User: A phenylalanine sits on a strand of MtrA, a bacterial DNA-binding response regulator, in a patch ringed by charged residues. What does a nanobody need to fit there?
Target sequence: MREPPAMPRSHRQRVKTILVVDDELASAEVLSLILEEEGYRTFCAANGQQGLARVRDVRPHLVVLDYMMPVMNGAEMGAALRASADTRDIRILMNSSLPEDAVRTHFSKYDAFLRKPYNVDVALTLIAKLLNGDQQLR
Starting nanobody: QVKLEESGGGLVQAGGSLRLSCAASGSTFSILYMGWFRQAPGKEREFVADILWSGGRTYYADSVKGRFTIYRDNYKNTVYLQMNSLKPEDTAVYYCNAILSKWSPAYWGQGTQVTVSS

Modelled complex:
Amino acid sequence: MREPPAMPRSHRQRVKTILVVDDELASAEVLSLILEEEGYRTFCAANGQQGLARVRDVRPHLVVLDYMMPVMNGAEMGAALRASADTRDIRILMNSSLPEDAVRTHFSKYDAFLRKPYNVDVALTLIAKLLNGDQQLR
Amino acid sequence: QVKLEESGGGLVQAGGSLRLSCAASGSTFSILYMGWFRQAPGKEREFVADILWSGGRTYYADSVKGRFTIYRDNYKNTVYLQMNSLKPEDTAVYYCNAILSKWSPAYWGQGTQVTVSS
Repeated sequence: MREPPAMPRSHRQRVKTILVVDDELASAEVLSLILEEEGYRTFCAANGQQGLARVRDVRPHLVVLDYMMPVMNGAEMGAALRASADTRDIRILMNSSLPEDAVRTHFSKYDAFLRKPYNVDVALTLIAKLLNGDQQLR
Repeated sequence: QVKLEESGGGLVQAGGSLRLSCAASGSTFSILYMGWFRQAPGKEREFVADILWSGGRTYYADSVKGRFTIYRDNYKNTVYLQMNSLKPEDTAVYYCNAILSKWSPAYWGQGTQVTVSS
């Protein structure tokens, strides 16, 4: 027996789609599963080139973007997202093992920065804030 | 490798209802999501609804929440979109998609036209 969602909240809760772009496949998978448990639609890509293709397919509201990746790095993908009218408003959370000032010298048009390693609760709070705070904080 | 066939589109008066269907064939045992996007003339393709195949969790765009219901047939690889209280703004080509894993590209159907007259 299925149970449909019984009662939508009086608040309008918007569907949020998050793309995790990271060549560390296990880390991307873990983060994507945590985000799914929070109610997000999540997808993954292993480099910036795959990331750009995935943006077309799933139209994310937020990209969690690693900096150091083969083929196309996070600065290159971030720049490409900002260059097109179709994608320039997608939120970007840079998620890097490098200090923010080192990343900023190559790409600065992101919405927030999360240094690796990170606390999951901090990441979830930041992601919820980037997506307009309509999500309950966990 | 996966083929998607939509049906159920058509012309309907505002306030009316339609049910879209999408049947998946081919290598379907690895489906992660099935769902619907739509595209009105001159606009980008936008998310409407999908269902996580394992567990059946559903997701809806704000613009359709409360009016549209996505569900699946346990005996078929088929997803349905029940569209109620239709508005002229719902006029679009509706595309079924299937995503086989979080890491793979989407498969798309050819689309079915929904036209809502005032």

Expert: That residue is the target's F43. The nanobody starts with Y33 and I99 against it, while its D50 pairs with the target's R41 and its K102 with E29 and E36. Numbering runs sequentially along each chain, without an antibody scheme. Every structure and binding outcome here is computed, and none is measured. Each mutant is compared with the reference, the best design so far.

User: What happens with Y to D at position 33, in CDR1?

Expert: This is predicted to be severely damaging. Y33 rests against the target's F43, whereas the mutant cannot be placed reliably. Aspartate probably suits neither that aromatic surface nor the nearby acidic E36.

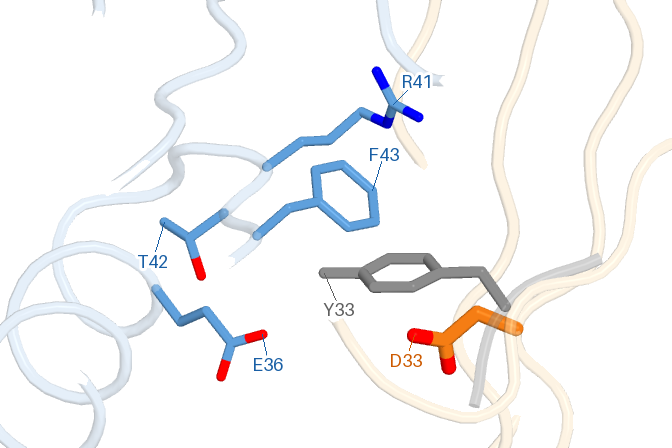
Y to D at position 33 is overlaid on the reference pose, with the old side chain gray, the new one orange and target residues E36, R41, T42 and F43 blue. In every panel, a dashed line is a polar contact in that particular model; the text follows the consensus of the predictions, so the two can differ.

User: And I to F at position 99, in CDR3?

Expert: The mutation is predicted to strengthen binding greatly. Isoleucine touches only the target's F43, while phenylalanine also reaches D57 and V58. The larger ring seems to fill the space between strand and helix. This mutant becomes the reference.

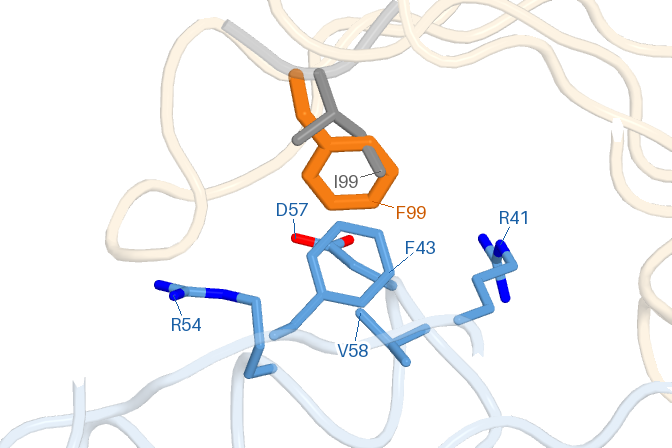
I to F at position 99 is shown with the target's F43, D57 and V58.

User: What about D to Q at position 50, Y to S at 59, N to K at 97 and F to L at 99?

Expert: Together they are predicted to weaken binding sharply, and no dependable pose emerges. They remove the charge that pairs with the target's R41, the ring lying on V15, Y40 and R41, and the ring against F43. Any of these losses could matter, as could the added lysine.

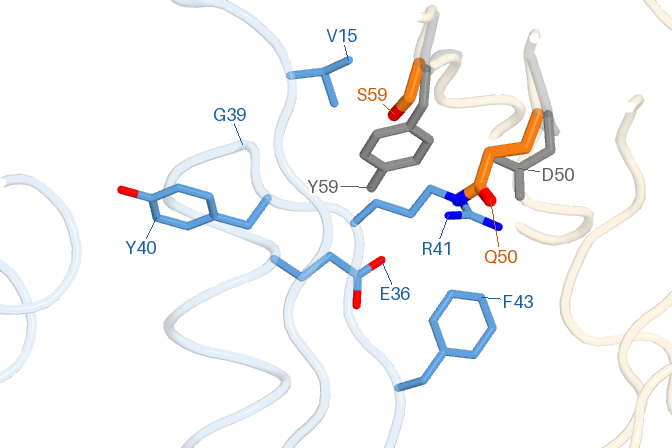
Y to S at position 59 and D to Q at 50 are overlaid on the reference pose by the target's V15, Y40 and R41.

User: How does D to E at position 50, in CDR2, fare?

Expert: It is predicted to be damaging. Glutamate keeps the salt bridge to the target's R41, and the binder's Y33 gains a hydrogen bond to E36, but its K102 stops packing against C44. The contacts do not clearly explain the result, though the longer side chain may nudge the fit.

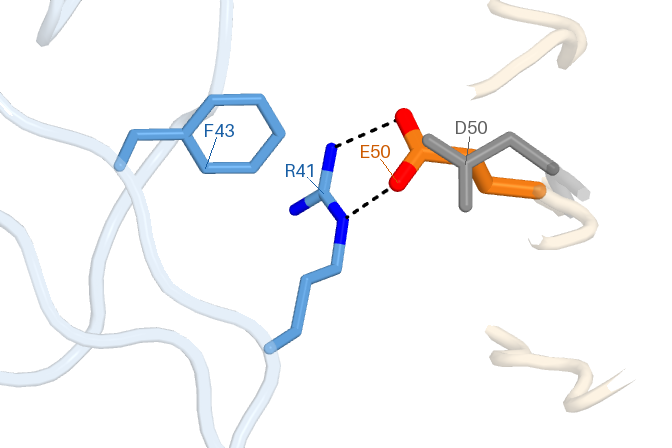
D to E at position 50 appears beside the target's R41 and F43.

User: And K to R at position 102?

Expert: Arginine is predicted to be advantageous. It gives up lysine's links to the target's E29 and S32, but keeps the E36 salt bridge and the backbone pairing with C44. It adds hydrogen bonds to T42, and the binder's F47 now meets V15. The broad guanidinium group may bridge helix and strand better. The reference now carries F99 and R102.

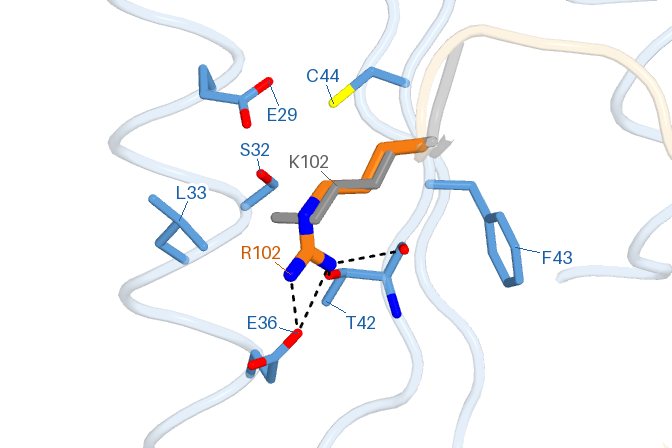
K to R at position 102 is drawn with the target's E29, S32, E36, T42 and C44.

User: What about L to Y at position 52, R to D at 57, Y to F at 59 and S to G at 104?

Expert: This set is predicted to be strongly damaging. The binder's Y52 gains a hydrogen bond to the target's E36, and its D57 trades a bond with E36's backbone for a salt bridge with R14. However, F59 leaves V15 and Y40, and the binder's F47 and Y33 lose their links to V15 and T42. The new polar contacts apparently fail to compensate, but no single mutation can be blamed.

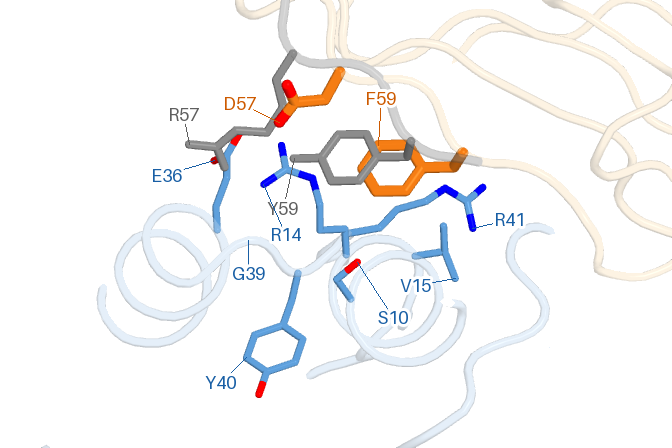
Y to F at position 59 and R to D at 57 are shown near the target's R14, V15, Y40 and R41.

User: Suppose we take L to A at position 52, W to R at 103, S to A at 104 and P to V at 105?

Expert: The combination is predicted to weaken binding greatly, leaving the pose uncertain. In the reference, W103 nestles among the target's L25, A28, C44, A45 and A46. Arginine plausibly suits that nonpolar patch poorly, although the other mutations may contribute.

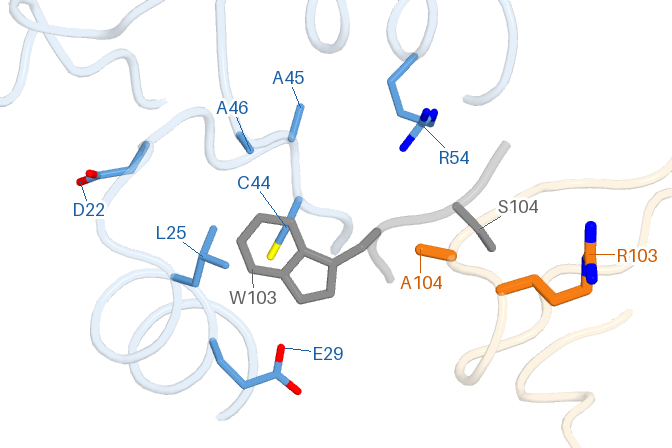
W to R at position 103 and S to A at 104 are overlaid on the reference pose near the target's L25, C44 and R54.

User: What does Y to N at position 59 do?

Expert: It is predicted to weaken binding. Tyrosine covers the target's V15, Y40 and R41, while asparagine reaches only V15. Elsewhere, the binder's R57 gains a salt bridge with E36 and its Y33 loses a hydrogen bond to T42's backbone. The tyrosine's broad coverage seems to matter.

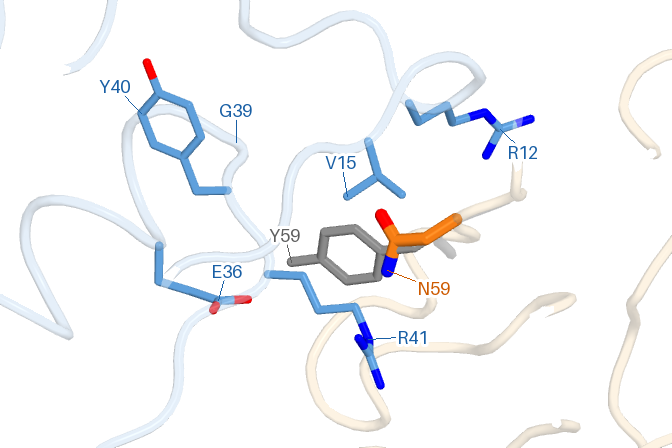
Y to N at position 59 appears with the target's V15, Y40 and R41.

User: And N to R at position 97?

Expert: This mutation is predicted to be highly damaging. Asparagine only grazes the target's D57, whereas arginine puts its positive charge near the target's R41. Repulsion is the likely cause, so even a marginal position can spoil the fit.

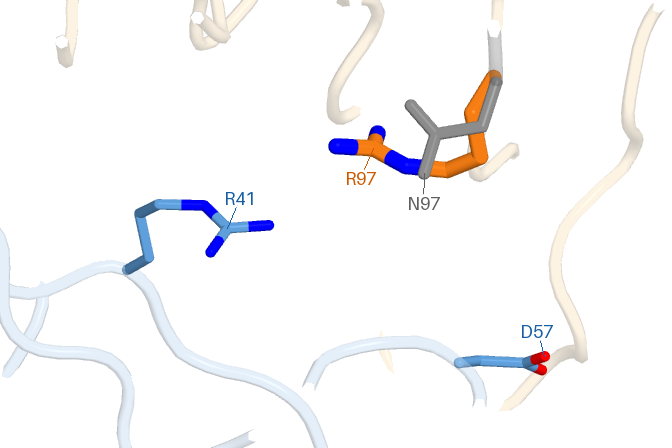
N to R at position 97 is drawn beside the target's R41 and D57.

User: What about F to S at position 29, L to W at 32, Y to V at 33 and W to F at 103?

Expert: These are predicted to strengthen binding. W32 takes up contact with the target's F43 as V33 withdraws, and position 29 stays clear of the target. F103 keeps most of tryptophan's nonpolar contacts but loses A46 and the hydrogen bond to E29. The binder's R57 gains a salt bridge with E37, and its Y59 bonds to Y40's backbone, while R102 gains L33 and loses T42. Credit cannot be divided among the mutations, and all four enter the reference.

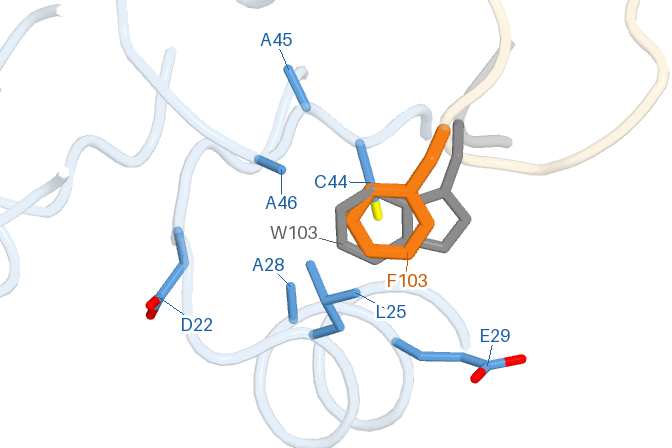
W to F at position 103 is shown among the target's L25, A28, E29, C44 and A45.

User: How about Y to R at position 59, N to L at 97, R to Y at 102 and P to L at 105?

Expert: They are predicted to be very damaging, and the mutant has no trustworthy placement. Position 102 loses the charge that pairs with the target's E36, and position 59 swaps its ring for a positive charge near R41. Both are plausible causes, though neither is isolated.

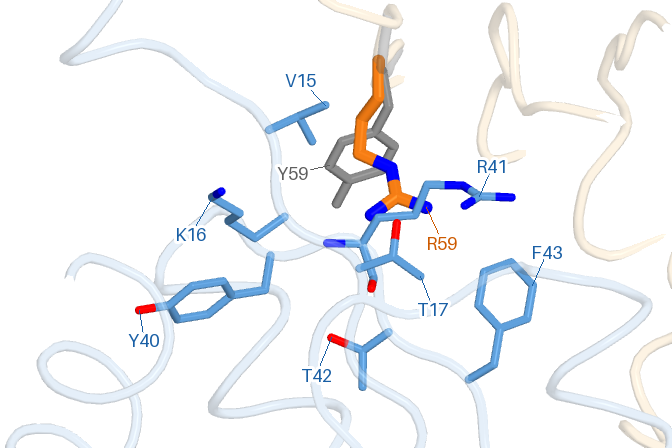
Y to R at position 59 is overlaid on the reference pose by the target's V15, Y40 and R41.

User: And D to P at position 50?

Expert: Proline is predicted to weaken binding drastically, with no reliable pose. It cannot form aspartate's salt bridge to the target's R41, and it may also distort the binder's strand.

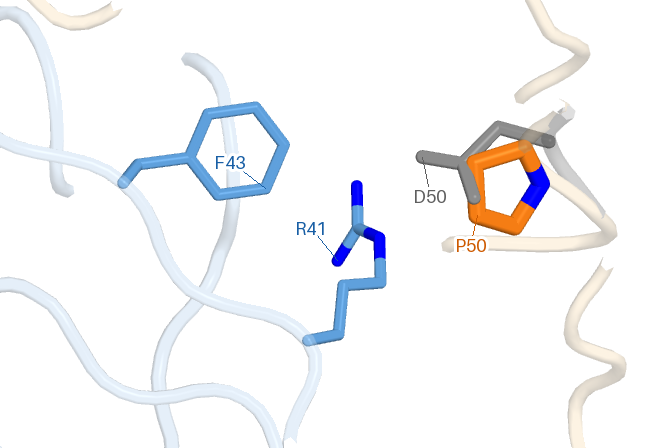
D to P at position 50 is overlaid on the reference pose near the target's R41 and F43.

User: What about V to Y at position 33, L to R at 52, R to V at 102 and P to E at 105?

Expert: This mutant is predicted to weaken binding. Y33 and R52 both engage the target's E36, while V102 keeps the backbone pairing with C44 but loses arginine's contacts with E36 and L33. The binder's links to E37 and Y40's backbone also go, as does F37's contact with V58. Reaching E36 from other positions apparently does not offset these losses.

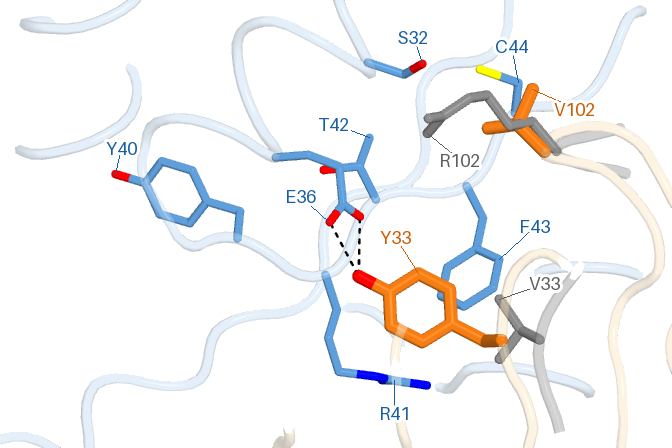
R to V at position 102 and V to Y at 33 appear with the target's E36, R41, F43 and C44.

User: And W to F at position 32, D to W at 50, L to M at 52 and Y to I at 59?

Expert: The group is predicted to be severely damaging, and its position on the target is unresolved. It removes the acid facing the target's R41 and the tyrosine over V15 and Y40. That fits the single mutants at positions 50 and 59, though the other changes may add to it.

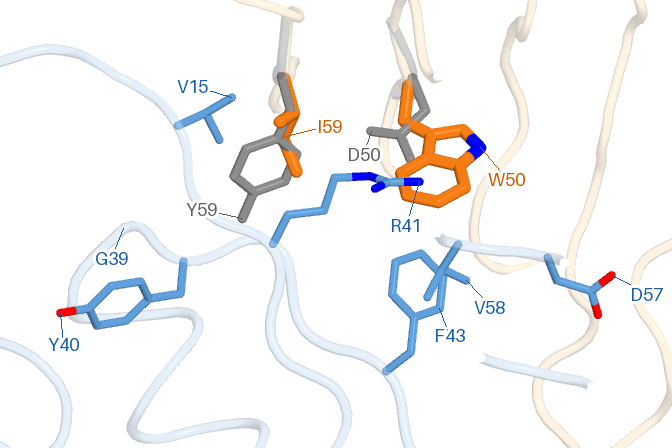
Y to I at position 59 and D to W at 50 are overlaid on the reference pose by the target's V15, Y40 and R41.

User: What happens with W to L at position 32, L to R at 52, R to I at 102 and P to E at 105?

Expert: These are predicted to be damaging, and the nanobody shifts to another surface. There, R52 pairs with the target's D121, E105 pairs with R115, and I102 lies against V122, T125 and L126. Losing W32 on F43 and R102 on E36 may release the original pose.

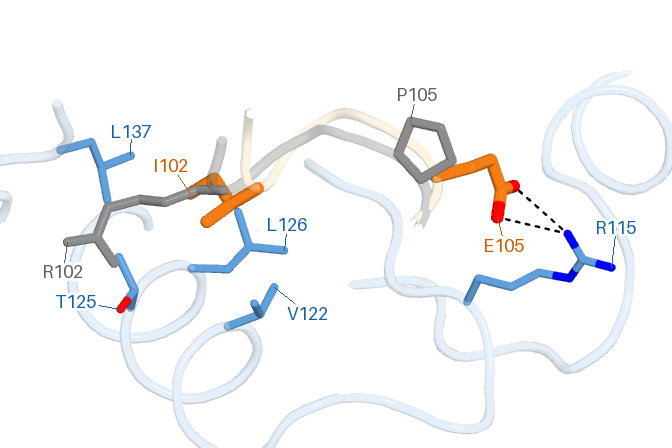
R to I at position 102 and P to E at 105 are shown near the target's R115, V122, T125 and L126, with the old binder overlaid on the new pose.

User: Which design comes out best overall?

Expert: The reference carrying S29, W32, V33, F99, R102 and F103 does. It has a confidently modelled interface and is predicted to bind far more strongly than the start.
Final sequence: QVKLEESGGGLVQAGGSLRLSCAASGSTSSIWVMGWFRQAPGKEREFVADILWSGGRTYYADSVKGRFTIYRDNYKNTVYLQMNSLKPEDTAVYYCNAFLSRFSPAYWGQGTQVTVSS

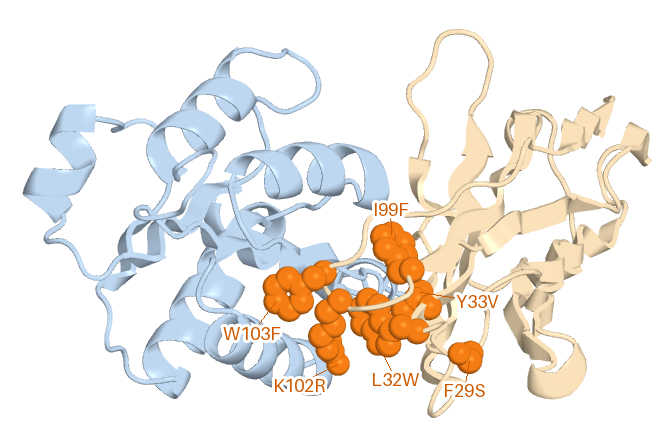
The final complex shows the target in pale blue and the binder in pale orange, with side chains that differ from the start as orange spheres.

User: So what does this target want from a binder?

Expert: The predictions favor aromatic cover for the target's F43, above all phenylalanine at binder position 99, which also reaches D57 and V58. Tryptophan at 32 and a ring at 103, over L25, A28, C44 and A45, fit this picture, though neither is tested alone. Arginine is preferred at 102, pairing with E36 while its backbone bonds to C44. Around the target's R41, the predictions favor aspartate at 50, even over glutamate, and tyrosine at 59. They argue against aspartate at 33, proline at 50, positive charge at 97, and trading established packing for extra salt bridges.